The target was a bacterial zinc/iron-chelating domain-containing protein, with the sequence: MGSEDRCAELFSCTLCGDCCKGFGGTYLTEADIVAIARYIGVSTQRLKADYTCKSGQRRVIAQGDNGYCIFWDKVCTIHPVKPRMCRQWPFIPGVLVDVANWHAMAASCPGMNTDVPDRKITECVKRSLQT

The starting design was a 94-residue minibinder: SELDKIYNESLKKAGEIISDDSDEEEFYANFVIIIVILLIKKNADKDLSKDEIRKLIRSKLKKNKEYFKSNETMDRLEDFLIEVYKKFRKARSQ

Backbone model:
């Protein structure tokens, strides 16, 4: 989209691992469980038992002993099938509520571009959420 | 770092507070929690009164109230997030 109206320039994951540090509470949908289990070659039952835990009533990715997401090993080892939460970031409704949130989020995410007008950020996030 | 530890533990606990089941509303509530905890971490550079930080937190939760199951959940989350602010303040002063 150069023609793409520059929305593609807003975010490019650098695989820095900052979002994977510590237990971030990454929520897993049932579709995420199926996709990840298939990708790493285990049953969904095995995935739930060995790679997830319960946090209240929700199921989240397990944390490794180093404080990172269990799938982090110098890179995200499940990046092609990363969970819905990870795929949605940073194009989330909170940016539409207040575009200043984009700039606050960028302090922790080096893949986010802040050199774009706020109106463009809002437009692109709105478009992303409609898909 | 100590701030990263507080951030991660706070996300986990806030997730337990909002955890109801895995419906669509709860999915977006997770992002609201991330946004609010990042905001609290940023504002921990300032010495805000309890009333000031409560107002800030409440304002952000209220703007996103459709993602929470009940006012009770939002009230519990608000009380917890005030404590998260205090933890960030203490860690910053060390």
């Amino acid at each position: 989209m150069g023609s793409e109206d520059r929305c593609a320039e807003l975010f490019s994951c650098t695989l820095c691992g900052d979002c994977c540090k510590g237990f971030g509470g990454t929520y897993l949908t049932e579709a995420d469980i199926v996709a990840i289990a298939r990708y790493i070659g285990v049953s969904t039952q095995r995935l739930k038992a060995d790679y997830t835990c319960k946090s209240g009533q929700r199921r989240v990715i397990a944390q490794g002993d180093n404080g990172y997401c269990i799938f982090w090993d110098k890179v995200c080892t499940i990046h092609p099938v990363k969970p819905r939460m990870c795929r949605q970031w940073p194009f989330i409704p909170g940016v539409l509520v207040d575009v200043a949130n984009w700039h606050a989020m960028a302090a922790s995410c080096p893949g986010m571009n802040t050199d774009v007008p706020d109106r463009k950020i809002t437009e692109c996030v709105k478009r992303s959420l409609q898909t | 770092s100590e701030l990263d530890k507080i951030y991660n533990e706070s996300l986990k606990k806030a997730g337990e507070i909002i955890s109801d089941d895995s419906d669509e509303e709860e999915f977006y509530a997770n992002f609201v929690i991330i946004i609010v905890i990042l905001l609290i971490k940023k504002n921990a550079d300032k010495d805000l009164s309890k009333d000031e930080i409560r107002k800030l937190i409440r304002s952000k939760l209220k703007k996103n109230k459709e993602y929470f199951k009940s006012n009770e959940t939002m009230d519990r989350l608000e009380d917890f997030l005030i404590e998260v602010y205090k933890k960030f303040r203490k860690a910053r002063s060390q």

The site ran from the target's loop around Phe23 and Tyr27, flanked by Ser55 and Arg58, to a largely hydrophobic surface formed by Met85, Trp89, Ile92 and Met105. The binder laid its second helix along this surface, with its first and third helices at the edges. All structures and outcomes here were computed, with a prediction rather than an experiment deciding each comparison.

The first step, D4Y+E16N+F27D+F31S, altered four contacts. The binder's Asp4 had formed a salt bridge with target Lys21, and Glu16 had rested on Ser55. Its Phe27 had packed against target Tyr27, Arg84, Met85 and Gln88, and Phe31 against Met85, Gln88, Trp89 and Ile92. These mutations greatly weakened predicted binding, and no reliable pose emerged. Replacing two rings with small polar groups probably stripped away hydrophobic packing, although no mutation was isolated.

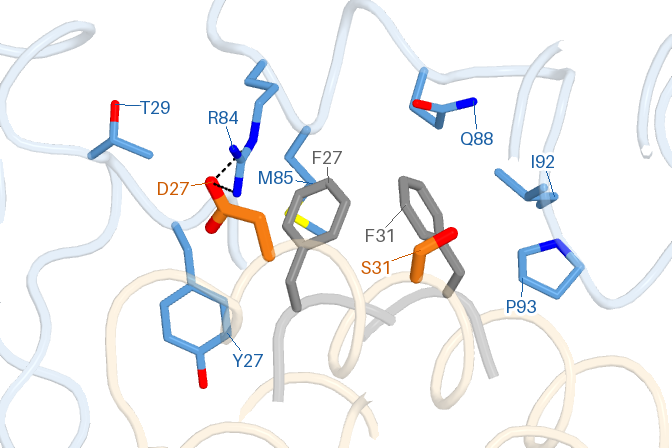
F31S and F27D near target Tyr27, Met85 and Ile92, with old side chains gray, new ones orange and target residues blue. These views use one predicted model apiece and draw its polar contacts as dashes; the description keeps to bonds found in a majority of the models.

L38F replaced a binder leucine that lay against target Met105. With this mutation, the modelled hold on the target loosened. The binder could not be placed with confidence, but a rigid ring may have fitted less well than an aliphatic chain.

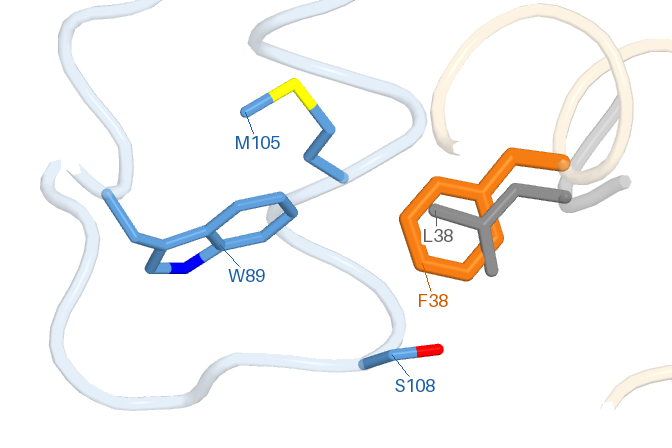
L38F beside target Trp89, Met105 and Ser108.

Next came E16M+E24I+I35Q+K60Q. Besides Glu16 and the uninvolved Glu24, it changed the binder's Ile35, packed on target Ile92, Asn101 and Met105, and Lys60, paired with target Asp98. In silico, this looked like a downgrade. The pose was uncertain; an amide on a hydrophobic surface and the removal of a salt bridge were both plausible costs.

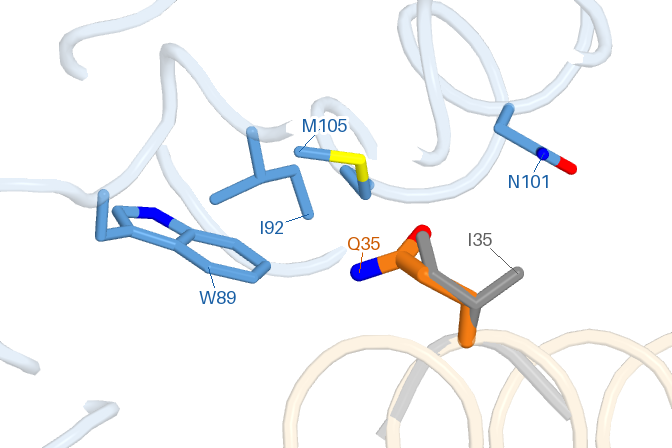
I35Q laid onto the earlier pose, near target Ile92, Asn101 and Met105.

L11I+E24K+F27Y+L38E revisited the binder's Glu24, Phe27 and Leu38 and added Leu11, which had grazed target Gly24. Predicted binding fell sharply, without a dependable pose. A carboxylate beside target Met105 may have been costly to bury, but the four effects could not be separated.

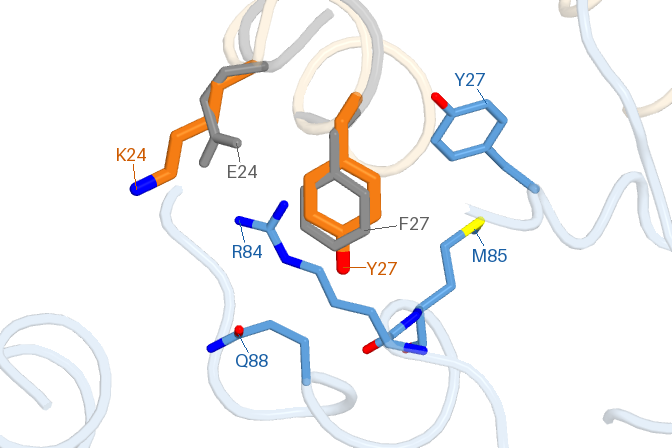
F27Y and E24K laid onto the earlier pose, with target Tyr27, Arg84, Met85 and Gln88.

Y67D changed a binder loop residue that only brushed target Pro93. I read the prediction as a gain for binding, and this variant became the working design. Asp67 made no lasting contact with the target, so the contacts did not explain the improvement.

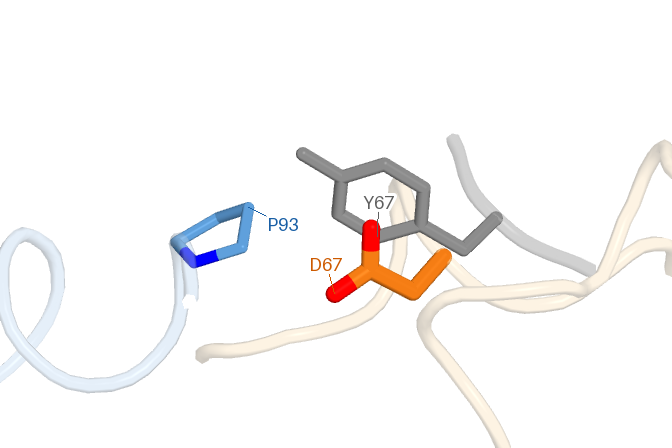
Y67D with target Pro93.

E16D shortened a binder side chain that now lay at the margin of target Ser55. Binding was expected to be neither stronger nor weaker, and the mutation was not kept. Asp16 and the binder's Ser19 gained hydrogen bonds to Ser55, and Leu11 packed on target Gly24, while binder Tyr7 left target Gly22. These peripheral changes apparently added little overall.

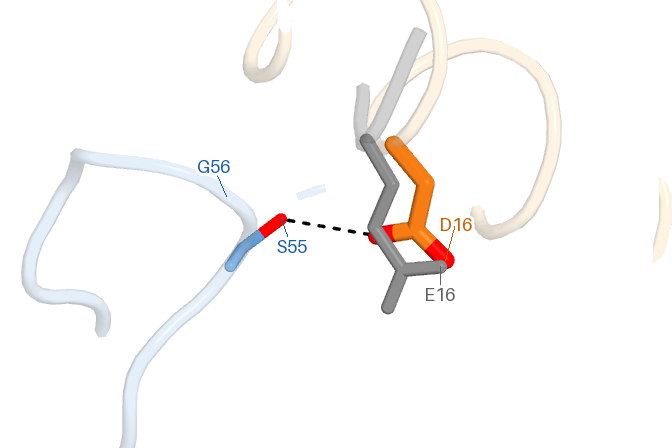
E16D beside target Ser55 and Gly56.

N30Y replaced the binder asparagine that hydrogen-bonded to target Arg58 and packed on Met85. The mutation weakened predicted binding and was dropped. Tyr30 kept the Met85 contact but lost the hydrogen bond, suggesting that the ring could not supply the polar interaction this spot favored.

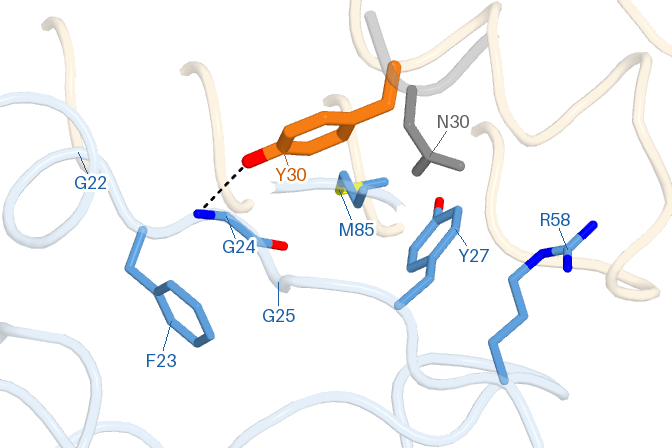
N30Y among target Phe23, Tyr27, Arg58 and Met85.

E16D+E26D+V32I+I82V combined the mutation near target Ser55 with three at binder positions that had no stable contact. The modelled hold tightened, and all four entered the working design. Asp26 made a backbone hydrogen bond with target Arg58, Ile32 lightly touched target Ile92 and Gly94, and Val82 stayed clear. The binder's Leu11 and Ser19 again engaged Gly24 and Ser55. Since E16D alone had been neutral, the gain probably required at least one of its companions.

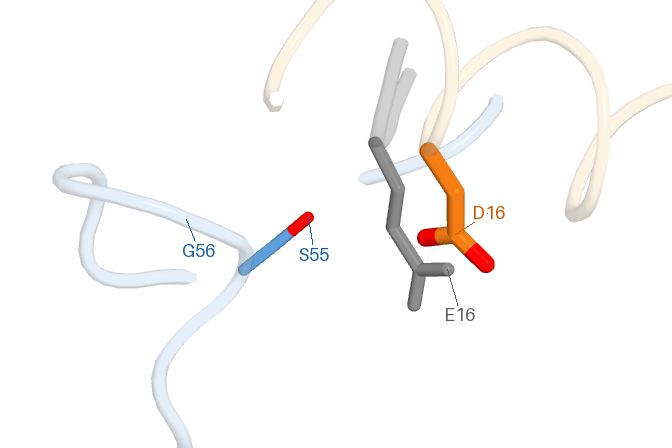
E16D with target Ser55 and Gly56.

F27M+Y28D+N30Y+L56I changed Phe27, two nearby contacts and the binder's noncontacting Leu56. Binder Tyr28 had covered target Gln88, Ile92 and Pro93, while Asn30 now hydrogen-bonded to target Tyr27 and the Phe23 backbone. The computed result was a downgrade. Met27 retained only Arg84 and Met85, Asp28 only Pro93, and Tyr30 traded those hydrogen bonds for one to the target's Gly25 backbone. Reduced packing may have contributed, as may N30Y, already unfavorable alone.

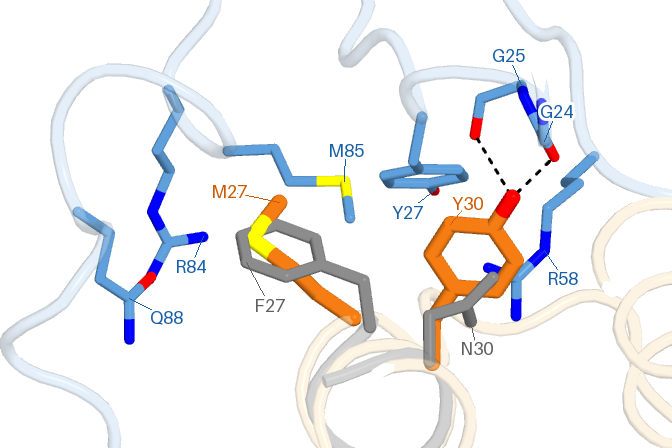
N30Y and F27M near target Gly25, Tyr27, Arg84 and Met85.

E25Y+N30K+I34V+E66I replaced the binder's Glu25, salt-bridged to target Arg84, along with Asn30, the noncontacting Glu66, and Ile34, packed on target Phe23 and Trp89. Predicted binding went up, and the set was carried forward. Lys30 lay along target Tyr27 and Met85 and hydrogen-bonded to the Gly25 backbone, Val34 kept both aromatic partners, and Tyr25 only skimmed Arg58. Binder Asn64 also gained a hydrogen bond to target Asn101. Lysine's flexible stem and polar tip plausibly suited a spot lined by both nonpolar side chains and backbone carbonyls, though its contribution was not isolated.

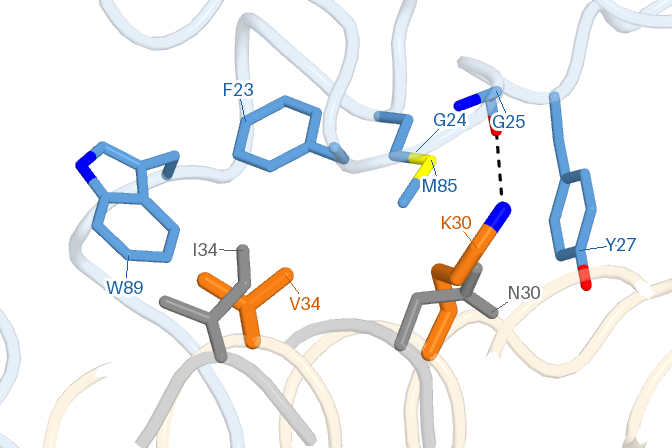
N30K and I34V among target Phe23, Gly25, Tyr27, Met85 and Trp89.

In L11I+D23S+E24Y+K63R, the outgoing binder residues were Leu11, packed on target Phe23, Asp23 and Glu24, both making backbone hydrogen bonds with target Arg58, and Lys63, paired with target Asp98. I took this to be a large loss for predicted binding. The pose shifted and all those contacts disappeared, as did hydrogen bonds to Ser55. Tyr24 reached the target's Gly24 and Gly25, but such new contacts seemingly could not offset the loss of anchors at both edges.

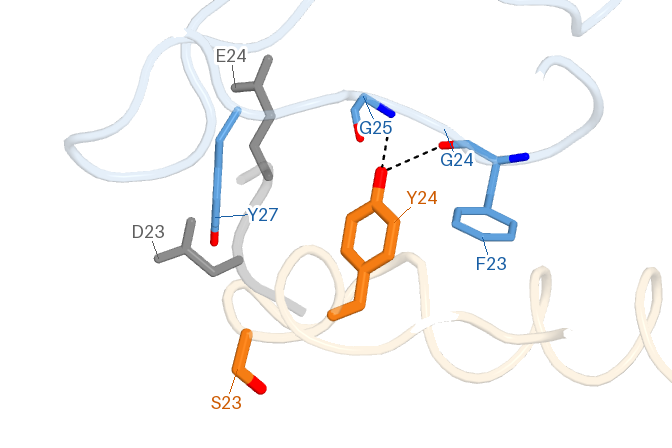
E24Y and D23S near target Phe23, Gly24, Gly25 and Tyr27, with the old binder laid onto the new pose.

D16E+K30Q+F31K+N64H altered the binder's hydrogen bonds to target Ser55, Gly25 and Asn101, together with Phe31, which sat among target Phe23, Met85, Gln88, Trp89 and Ile92. The expected effect was much weaker binding. No credible pose was obtained. A charge in place of that central ring was the likeliest cause, consistent with the earlier set containing F31S.

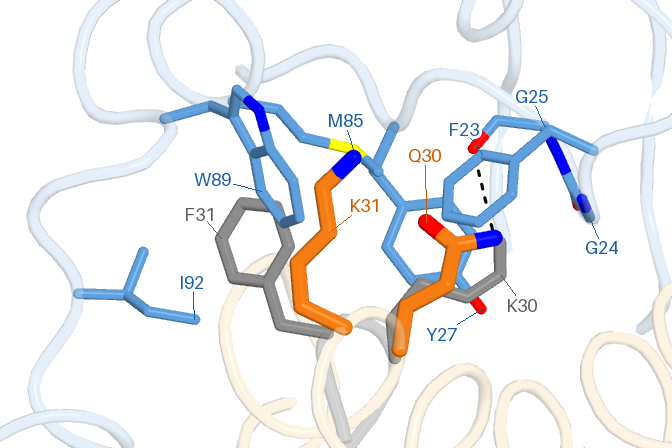
K30Q and F31K among target Phe23, Tyr27, Met85, Trp89 and Ile92.

L38V shortened the binder's Leu38, which by now packed on target Ser108. This weakened modelled binding. Val38 made only glancing contact with target Ala104, Ala107 and Ser108, and binder Ser22 lost a backbone hydrogen bond with Arg58. Valine probably lacked the necessary reach.

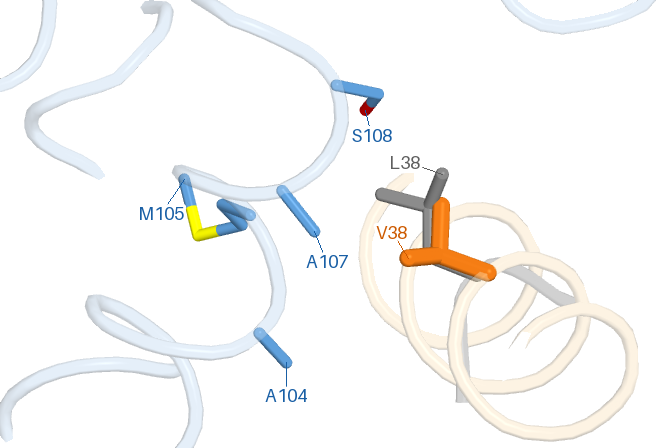
L38V beside target Ala104, Ala107 and Ser108.

L11I+D23N+D26G+F27W changed the binder's Leu11 and Asp23 again, along with Asp26, which grazed target Tyr27 and Arg58, and Phe27, packed on Tyr27, Arg84 and Met85. The predicted hold loosened. The first three positions kept their contacts, whereas Trp27 exchanged Tyr27 and Arg84 for Gln88. The larger ring may have fitted poorly, or glycine may have destabilized the helix.

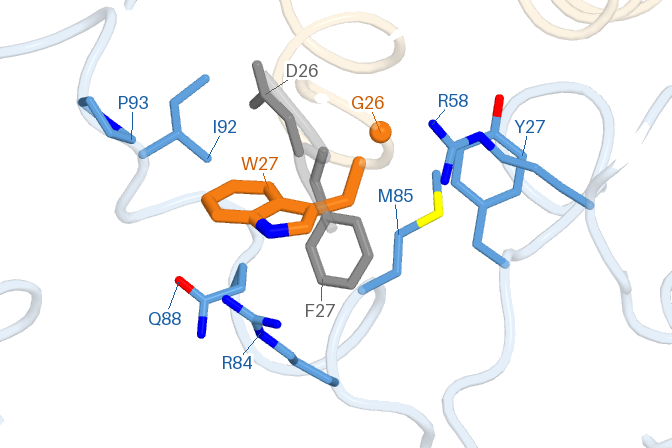
F27W and D26G near target Tyr27, Arg58, Arg84, Met85 and Gln88.

N8S+K12F+E24I+K60R replaced the binder's Asn8, hydrogen-bonded to target Tyr68, and Lys12, which skirted target Gly24 and Gln63. It also changed Glu24, at target Arg58, and Lys60, which bound Asp98 and Asn101. In silico, the variant looked like a downgrade. Phe12 packed on Gly24 and Arg60 kept the salt bridge, but these positions lost their hydrogen bonds to Tyr68, Arg58 and Asn101, which probably outweighed the added packing.

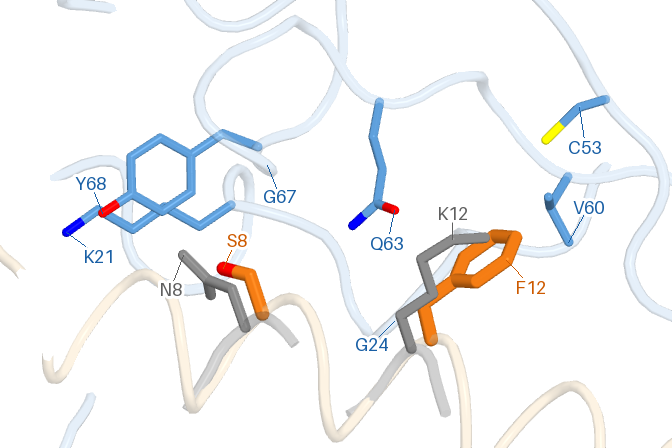
K12F and N8S near target Lys21, Gly24, Gln63 and Tyr68.

N8Q+F27M+L38M+L39I changed the binder's Asn8 at target Tyr68, Phe27 at Tyr27, Arg84 and Met85, Leu38 at Ser108, and the noncontacting Leu39. Predicted binding rose, and the mutations were kept. Gln8 packed on Tyr68, which now hydrogen-bonded to binder Asp4, and Met27 retained Arg84 and Met85. Met38 reached target Trp89 as well as Ser108, and Ile39 met Ala104. Methionine may have offered the reach of a long chain without the rigidity of a ring, although no mutation could be credited alone, and F27M had also appeared in an unfavorable set.

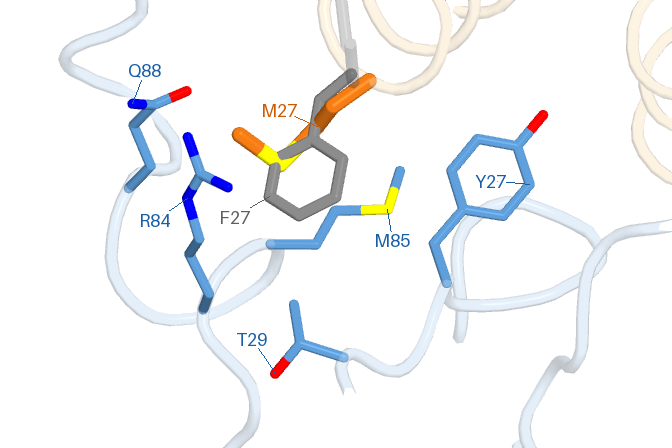
F27M near target Tyr27, Arg84, Met85 and Gln88.

This variant was the best overall, with a confidently modelled interface and far better predicted binding than the start. It carried Y67D, E16D+E26D+V32I+I82V, E25Y+N30K+I34V+E66I and N8Q+F27M+L38M+L39I, giving the sequence: SELDKIYQESLKKAGDIISDDSDEYDMYAKFIIVIVIMIIKKNADKDLSKDEIRKLIRSKLKKNKIDFKSNETMDRLEDFLVEVYKKFRKARSQ

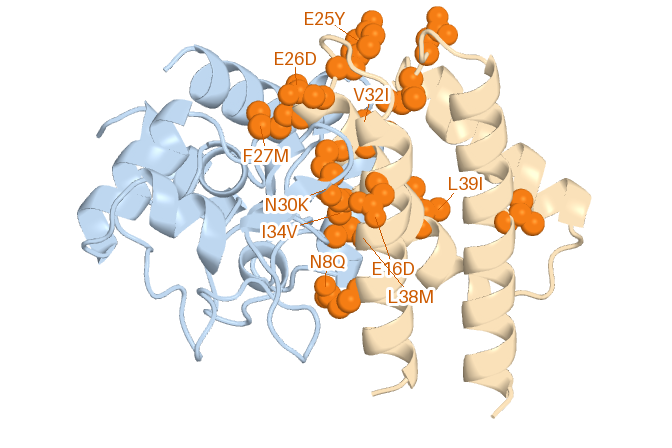
The final complex, with the target pale blue, the binder pale orange and side chains that differ from the start as orange spheres.

The predictions favored a hydrophobic face on the binder's second helix. Phe31 sat at its center, against target Phe23, Met85, Trp89 and Ile92, supported by aliphatic residues at binder positions 34, 35 and 39 and by Tyr28 over target Pro93. Binder position 27 accommodated phenylalanine or methionine, and position 38 leucine or methionine. Position 30 suited a side chain able to both pack and hydrogen-bond to the target's loop backbone, with lysine in the best design. At the edges, the favored arrangement paired binder Asp4 with target Tyr68, Asp16 with Ser55, Lys63 with Asp98 and Asn64 with Asn101. The clearest mutations to avoid, each tested alone, were tyrosine at 30 and phenylalanine or valine at 38. On the weaker evidence of combined mutations, the predictions also disfavored small polar or charged residues at 27 and 31, glutamine at 35, glutamate at 38, and the loss of several edge contacts at once.